Nanobody edits against a Fictibacillus SLAP domain protein

Our target is a SLAP domain-containing protein from Fictibacillus, and the sequence shown may be only one domain of it.

Target sequence: MQRLMFEQKWDQTISEQDRALITNLFEQSKHEEGAPVKFTFVRSALNHKGDLLVMCLLHHFGGETLTFSEQELTYYEKGSAVAQSVFTITHTALPPHTSMPWTFIFPKQTVMKQPTLAHGELRL

Starting nanobody, the binder: EVQLVESGGGLVQAGGSLRLFCAASGFTFSSYAMAWLRQAPGKRREWVALIFTDGSTYYADSVKDRFTISRDNAKNTVSLQMNSLKPEDTAIYFCARIFQDYPDLWGQGTQVTVSS

Folding the sequences together gives this model.
């Protein structure tokens, strides 16, 4: 059965509002769909430097511990590629059958077109 | 109850100074970066200043060397000292709590009006 996990700093600092949002999205999206890894979009934003922040649920449906390392991700809005970068989650591995919220920060220089900050999608 | 309350706004002449205050309650204040953002009529909300948990700071280019952000973790307050004020600084100023580089909480704001 898929489990929801919060990384330690997330667990300590996430608002109750965002915790509830993420928990609801997890219950709606925890179903396997043939891919061992899937992303569920939560929200996007720009920070003070113009970097693009994409918060998602990272779903690991596999039966072995996942180390998310040197993985290229592309962020799309309405089917158009908006940003692309390479990511490593250095302090946490995902246990089998585990989903975890995460924010992927696309540096400003990797942003290829103006984000709308509406609903988006992360793809491997 | 989790809450941010801004104060200290008002009308001031160009070249003048004003100090804004933000009182935080209902959460572990020292665990969060804090910020001031502002919104002028008909414009998008913009970043003004940030202060991180380690005390380091960031300022928008338009306010650099004129504004100073500070925090007092013992009193759960953030302040913004604004010097050499210009008419283009006229805006509603919002105190914000920052979660992972974005604001997840802010108050109702305080009006700053700078007359020429």
């Amino acid at each position: 059965m898929q489990r929801l996990m919060f990384e330690q700093k997330w667990d300590q600092t996430i608002s109750e509002q965002d915790r509830a949002l993420i928990t609801n999205l997890f219950e709606q999206s925890k179903h396997e769909e043939g891919a061992p890894v899937k992303f569920t979009f939560v929200r996007s934003a720009l920070n003070h430097k113009g970097d693009l922040l994409v918060m998602c649920l990272l779903h690991h449906f596999g039966g072995e511990t996942l180390t998310f390392s040197e993985q290229e991700l592309t962020y799309y809005e309405k089917g158009s590629a908006v940003a692309q970068s390479v990511f490593t989650i250095t302090h946490t591995a995902l246990p089998p059958h585990t989903s975890m919220p995460w924010t992927f920060i696309f540096p400003k220089q990797t942003v290829m077109k103006q984000p709308t900050l509406a609903h988006g999608e992360l793809r491997l | 109850e989790v809450q941010l309350v801004e104060s200290g706004g008002g009308l001031v002449q160009a070249g003048g100074s004003l100090r804004l205050f933000c009182a935080a309650s209902g959460f572990t204040f020292s665990s969060y970066a804090m910020a001031w953002l502002r919104q002028a009529p008909g414009k998008r909300r913009e970043w003004v200043a940030l202060i991180f948990t380690d005390g380091s700071t960031y300022y928008a280019d338009s306010v650099k060397d004129r504004f100073t952000i500070s925090r007092d973790n013992a009193k759960n307050t953030v302040s913004l000292q604004m010097n050499s004020l210009k008419p283009e600084d006229t805006a509603i100023y919002f105190c914000a709590r920052i979660f992972q580089d974005y604001p997840d909480l802010w108050g109702q704001g305080t009006q700053v009006t700078v007359s020429s």

The structures and binding outcomes here are all computational estimates drawn from predicted interfaces; nobody has measured them.

1. The first candidate carries one edit in CDR3, D101E, and is predicted to bind better than the starting design. Before the edit, the binder's Asp101 hydrogen-bonds to the target's Asn47 and packs against it. Glu101 keeps that hydrogen bond and also reaches the target's Leu53 and Ile105, though it brings a like charge near the target's Asp51. The likely benefit is length: Glu has the same charge as Asp but a longer side chain. D101E is carried forward.

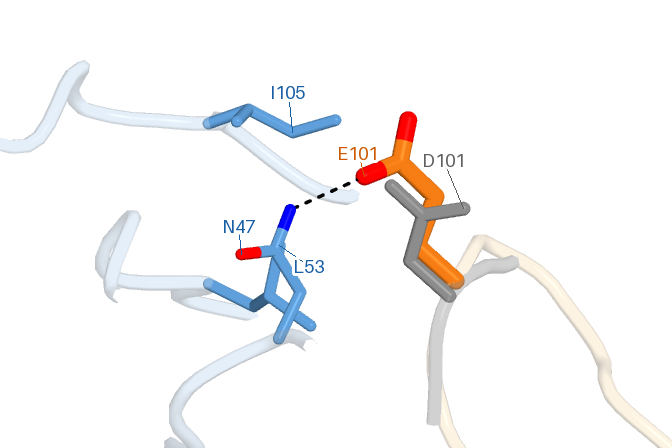
Close-up of D101E, with the old side chain in gray, the new one in orange and the target's Asn47, Leu53 and Ile105 in blue. These views use one predicted model apiece and draw its polar contacts as dashes; the description keeps to bonds found in a majority of the models.

2. Next come two edits together, Y32G in CDR1 and Y58T in CDR2, and the pair is predicted to bind much worse. In the best design so far, the binder's Tyr32 hydrogen-bonds to the backbone of the target's Thr13 and packs on that residue, while Tyr58 does the same with the target's His48. With both edits in place, the model can't settle on a reliable arrangement, so there are no new contacts to interpret. Losing two large aromatic side chains at once plausibly hurts, but we can't divide the blame. The best design so far stays as it was.

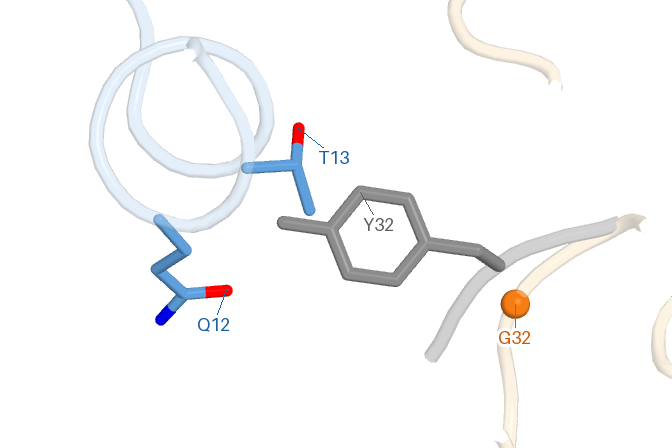
Close-up of Y32G, laid onto the earlier design's pose, beside the target's Gln12 and Thr13.

3. This candidate has a single CDR3 edit, F99V, and the model expects it to hurt binding badly. The binder's Phe99 sits against the target's Trp10, Thr13 and Ile14. Val99 is also nonpolar, but it is smaller and has no aromatic ring, so it probably can't cover the same surface. The predicted placement is too uncertain to say what Val99 touches. We keep Phe99.

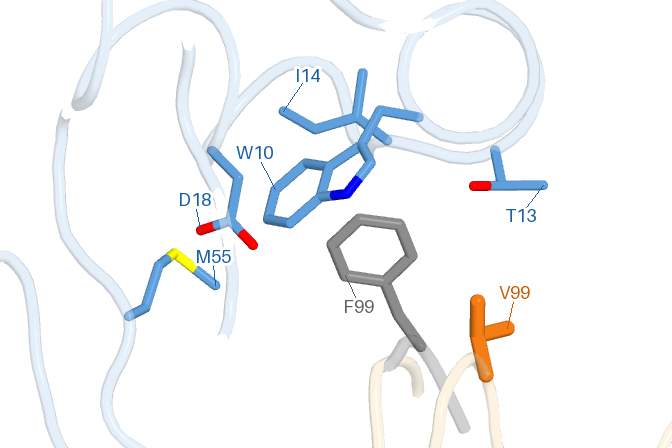
Close-up of F99V near the target's Trp10, Thr13, Ile14, Asp18 and Met55.

4. Here two CDR3 edits arrive together, F99Y and Y102N, and the candidate is much less likely to bind, by the model. Phe99 starts from the contacts we have just seen, and the binder's Tyr102 packs on the target's Arg43 and Ala45. No trustworthy pose comes back for the double change. One edit adds a polar hydroxyl at 99 and the other removes an aromatic ring at 102; either could be harmful, and this candidate alone doesn't tell us which. Neither is kept.

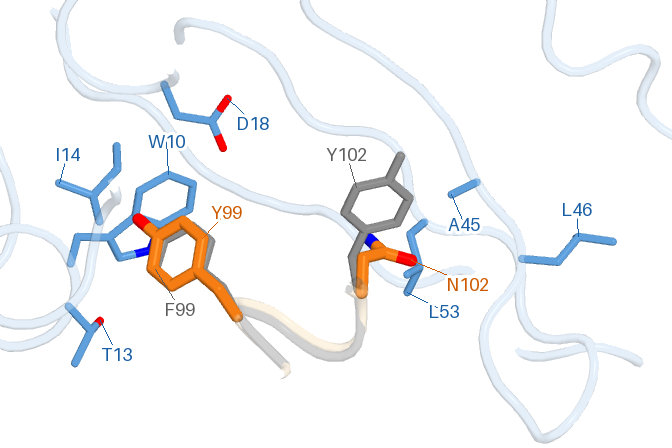
Close-up of F99Y and Y102N, laid onto the earlier design's pose, with the target's Trp10, Thr13, Ile14, Asp18, Ala45, Leu46 and Leu53.

5. Now F99Y is tried by itself, and it too is predicted to be very harmful. So this edit is enough to cause a large loss without any change at 102. Tyr99 keeps the aromatic ring and adds only a hydroxyl, which suggests that the spot by the target's Trp10, Thr13 and Ile14 has little tolerance for added polarity. That is an inference, since the modelled placement is again unreliable. Phe99 remains.

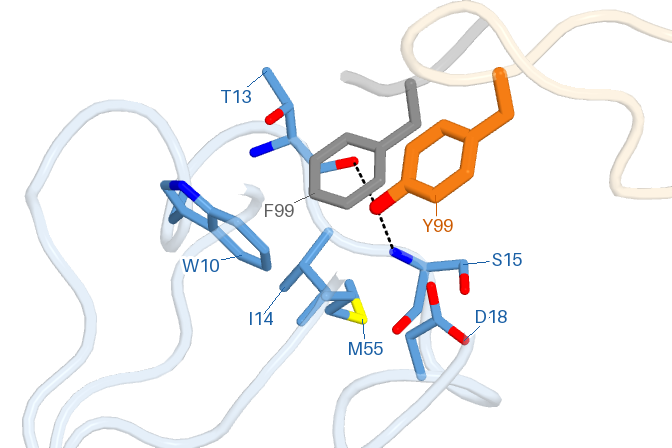
Close-up of F99Y near the target's Trp10, Thr13, Ile14, Ser15, Asp18 and Met55.

6. Back in CDR1, the edit is Y32R, and it is predicted to be roughly neutral, neither helping nor hurting. That is a surprise from the contacts. Tyr32 has its hydrogen bond to the backbone of the target's Thr13 and packs there, whereas Arg32 has only marginal contact with Thr13. Elsewhere, the binder's Tyr102 stops packing on the target's Arg43. The contacts don't explain why so little changes overall. With no gain, Tyr32 stays in the best design so far.

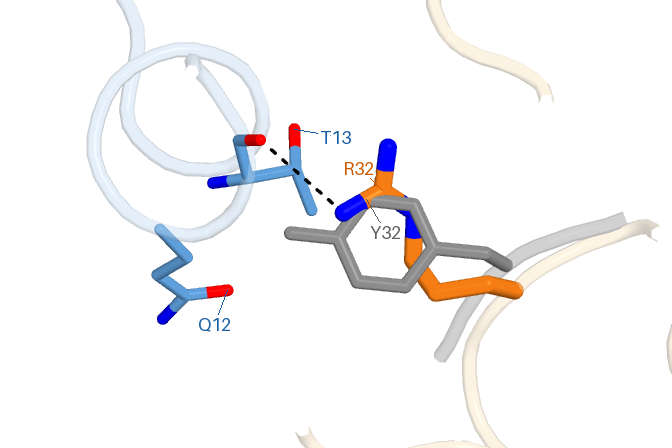
Close-up of Y32R beside the target's Gln12 and Thr13.

7. The next candidate combines Y32F in CDR1 with Y102N in CDR3, and it is predicted to bind worse. Phe32 still packs on the target's Thr13 but gives up the hydrogen bond to its backbone. Asn102 packs on the target's Leu53 in place of Arg43 and Ala45. A small polar side chain probably makes a poorer partner for this surface than an aromatic one, yet the lost hydrogen bond at 32 may matter as well. The two effects aren't separated, and neither edit is adopted.

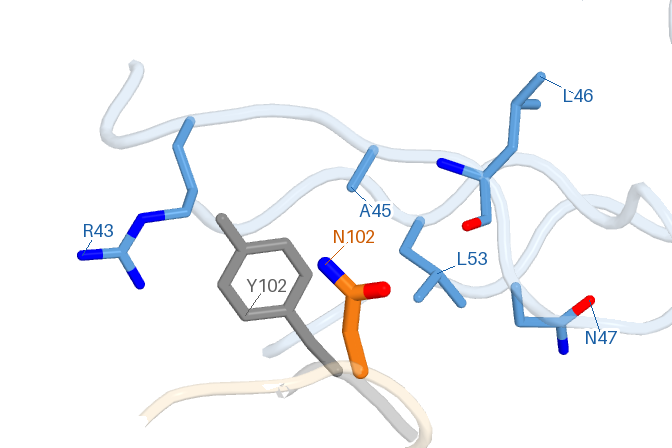
Close-up of Y102N near the target's Arg43, Ala45, Leu46, Asn47 and Leu53.

8. Two edits again: L50I in CDR2 and Q100F in CDR3. Together they are expected to hurt. Ile50 packs on the target's His48 just as Leu50 does. Phe100 keeps the contact with the target's Trp10 and adds one with Lys9, but the binder's Glu101 no longer packs on the target's Leu53. Perhaps the bulkier residue at 100 disturbs its neighbor. The extra contact doesn't pay off here, and the best design so far is unchanged.

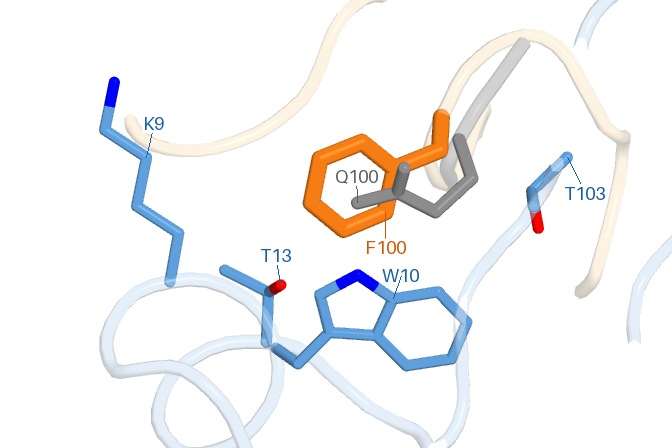
Close-up of Q100F with the target's Lys9, Trp10, Thr13 and Thr103.

9. This candidate pairs Y32G with Q100D, and by the model it is far less likely to bind. Tyr32 gives up its side chain entirely, and with it the means to hold the target's Thr13. Gln100, which packs on the target's Trp10, becomes a shorter, negatively charged Asp, probably a weaker match for an aromatic surface. The model offers no dependable pose, and the edits can't be judged apart. Both are dropped.

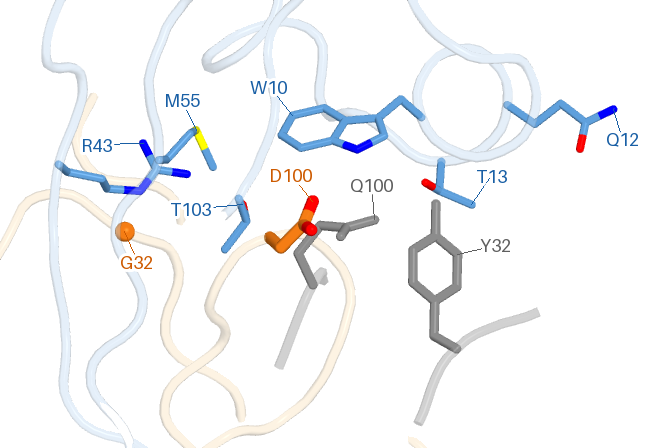
Close-up of Y32G and Q100D with the target's Trp10, Gln12, Thr13, Arg43, Met55 and Thr103.

10. In CDR2 we try F52L, and it is predicted to be harmful. The binder's Phe52 has only a light contact with the target's His48, and Leu52 has no lasting contact with the target at all. Loss of the aromatic ring may account for part of this, but such a slight contact is thin evidence for a reason. Phe52 stays for now.

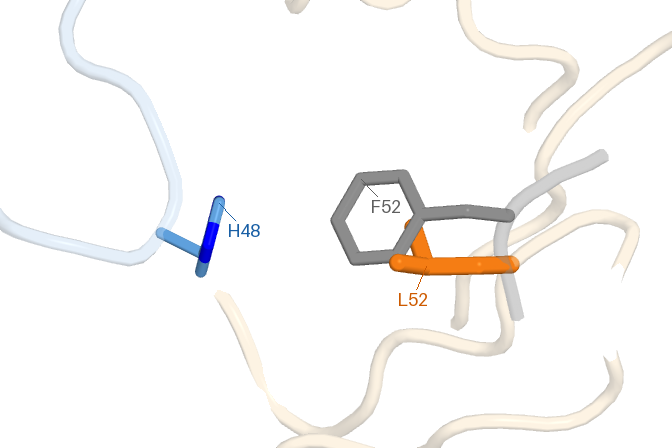
Close-up of F52L near the target's His48.

11. The edit here is S31L in CDR1, and it is predicted to help. Ser31 makes no steady contact with the target, while Leu31 packs on the target's Thr13, next to where Tyr32 already works. The binder's Tyr102 also gains a hydrogen bond to the target's Arg43 and packing on Met55. A larger, nonpolar side chain plausibly covers surface that Ser leaves open. S31L joins the best design so far.

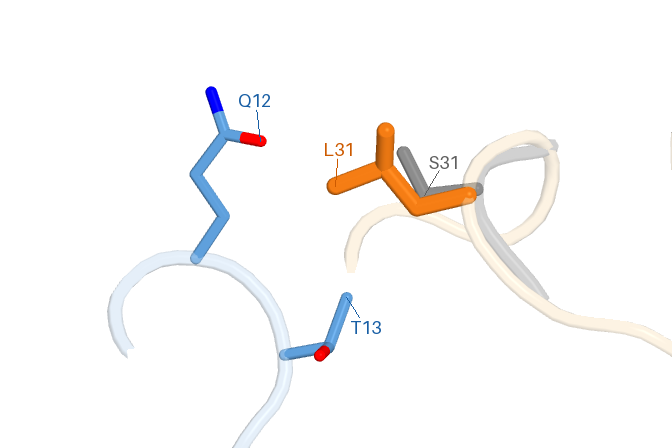
Close-up of S31L beside the target's Gln12 and Thr13.

12. Two neighboring CDR3 edits come together, Y102F and P103V, and the candidate is predicted to bind better. Phe102 gives up Tyr102's hydrogen bond to the target's Arg43, but it packs on Arg43, Ser44, Ala45, Leu53, Met55 and Thr103, a broader patch than before. Neither Pro103 nor Val103 touches the target steadily. The like charge between the binder's Glu101 and the target's Asp51 also disappears. The broader nonpolar packing is a reasonable explanation, though P103V could contribute indirectly. Both edits are carried forward.

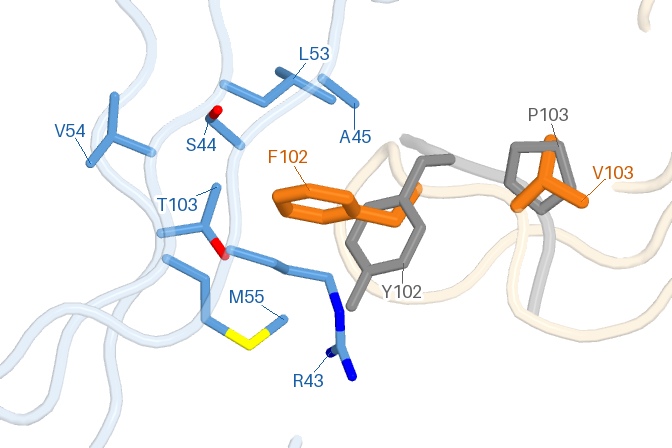
Close-up of Y102F and P103V with the target's Arg43, Ser44, Ala45, Leu53, Val54, Met55 and Thr103.

13. Next, F52D in CDR2 is combined with I98T in CDR3, and the pair is predicted to be helpful. Phe52's light touch on the target's His48 goes, and Asp52 puts nothing steady in its place. Residue 98 has no steady target contact before or after. So the contacts don't explain the gain, and we can't say which edit brings it. Recall that F52L loses the same light contact and fares worse. Both new edits enter the best design so far.

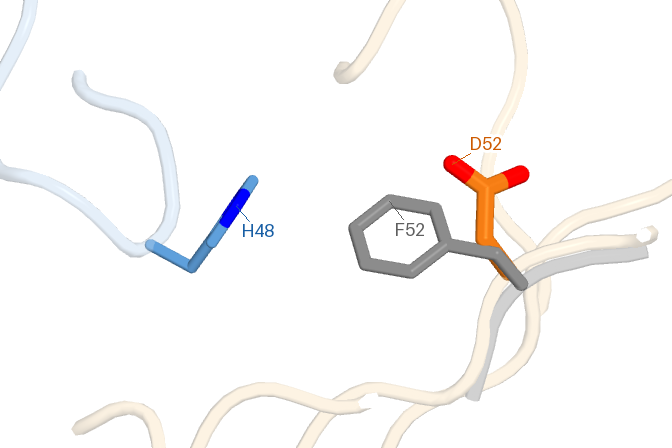
Close-up of F52D near the target's His48.

14. This candidate changes two aromatic residues in CDR3, F99Q and F102W, and it is predicted to bind worse. Phe99 now packs on the target's Met55 as well as Trp10, Thr13 and Ile14. Gln99 hydrogen-bonds to Thr13 and still packs on Thr13 and Ile14, but loses Trp10 and Met55. Trp102 keeps all of Phe102's contacts and adds a hydrogen bond to the target's Thr103. The loss of nonpolar contact at 99 is the likelier problem, but the pairing leaves that unproven. Neither edit stays.

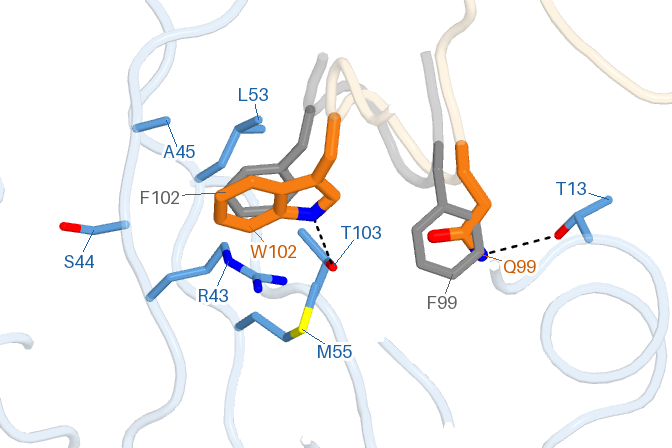
Close-up of F99Q and F102W with the target's Thr13, Arg43, Ser44, Ala45, Leu53, Met55 and Thr103.

15. At position 32 the edit is Y32T, alone, and it is expected to hurt. Thr32 makes no steady contact with the target, so both the hydrogen bond to the backbone of Thr13 and the packing there are gone. The smaller side chain probably falls short. Still, Arg32 had little contact and came out about even in an earlier background, so contact with Thr13 can't be the whole story. Tyr32 is retained.

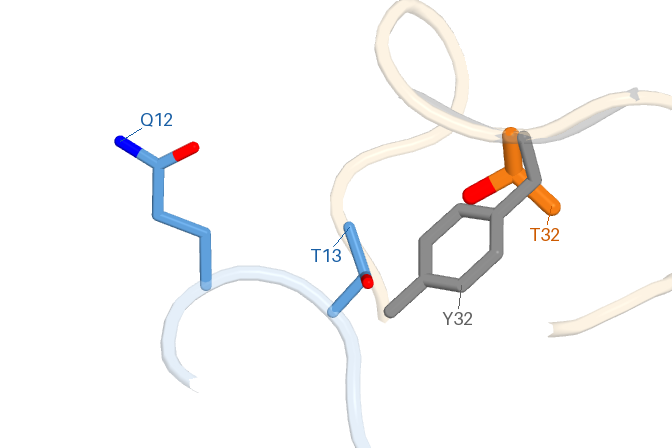
Close-up of Y32T beside the target's Gln12 and Thr13.

16. Two CDR3 edits, F99M and F102Y, make up this candidate, which is predicted to bind worse. Met99 still packs on the target's Trp10, Thr13 and Ile14, but not on Met55. Tyr102 hydrogen-bonds to the backbone of the target's Arg43, Leu53 and Met55, yet no longer packs on Ser44. The binder's Leu31 also loses its contact with Thr13. Added hydrogen bonds evidently don't make up for the other changes in the model, perhaps because nonpolar packing matters more here. The best design so far stands.

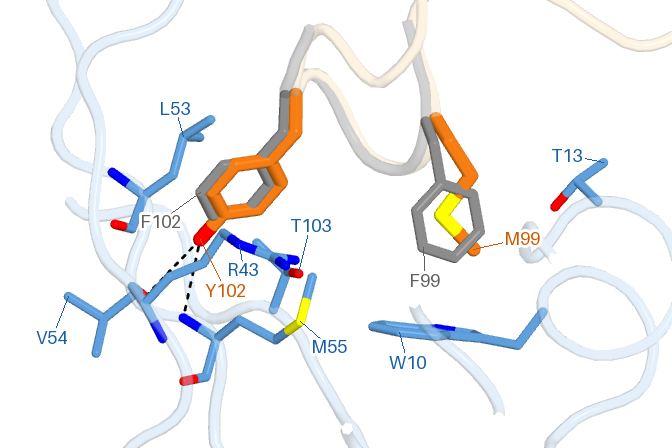
Close-up of F99M and F102Y with the target's Trp10, Thr13, Arg43, Leu53, Val54, Met55 and Thr103.

That leaves the design from the F52D and I98T step as the overall best. It carries S31L, F52D, I98T, D101E, Y102F and P103V, and is predicted to bind much better than the starting design.

Final nanobody: EVQLVESGGGLVQAGGSLRLFCAASGFTFSLYAMAWLRQAPGKRREWVALIDTDGSTYYADSVKDRFTISRDNAKNTVSLQMNSLKPEDTAIYFCARTFQEFVDLWGQGTQVTVSS

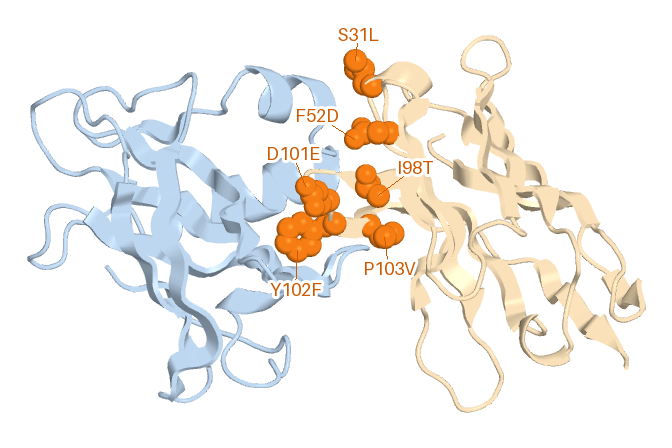
The whole final complex, with the target in pale blue, the binder in pale orange and the side chains that differ from the start as orange spheres.

So what does this target want from a binder? The predictions favor a large nonpolar aromatic at 99, against the target's Trp10, Thr13, Ile14 and Met55. Val and Tyr each fail there alone, and Gln and Met sit in losing pairs, so Phe is the one to keep. At 102 they favor Phe, packed across the patch from Arg43 to Ala45 and on to Leu53, Met55 and Thr103. Asn, Trp and Tyr at 102 appear in losing pairs, so their own effects remain uncertain.

Near the target's Thr13, the predictions favor Leu at 31 and Tyr at 32. Avoid Thr at 32, and be wary of Gly, which was tested only in pairs; Arg looks tolerable. At 101, Glu is favored over Asp, reaching Leu53 while holding Asn47. Keep Gln100 against Trp10, since Phe and Asp there come only in losing pairs. Leu50 and Tyr58 both meet His48 and are sensible to keep, though neither was tested alone. Trp47, which packs on Asn47 and His48, was never varied.

Position 52 stays open: Leu looks harmful, while Asp gains only alongside I98T, for reasons the contacts don't show. The broad lesson is to protect the nonpolar packing first, and not to expect an added hydrogen bond to make up for losing it.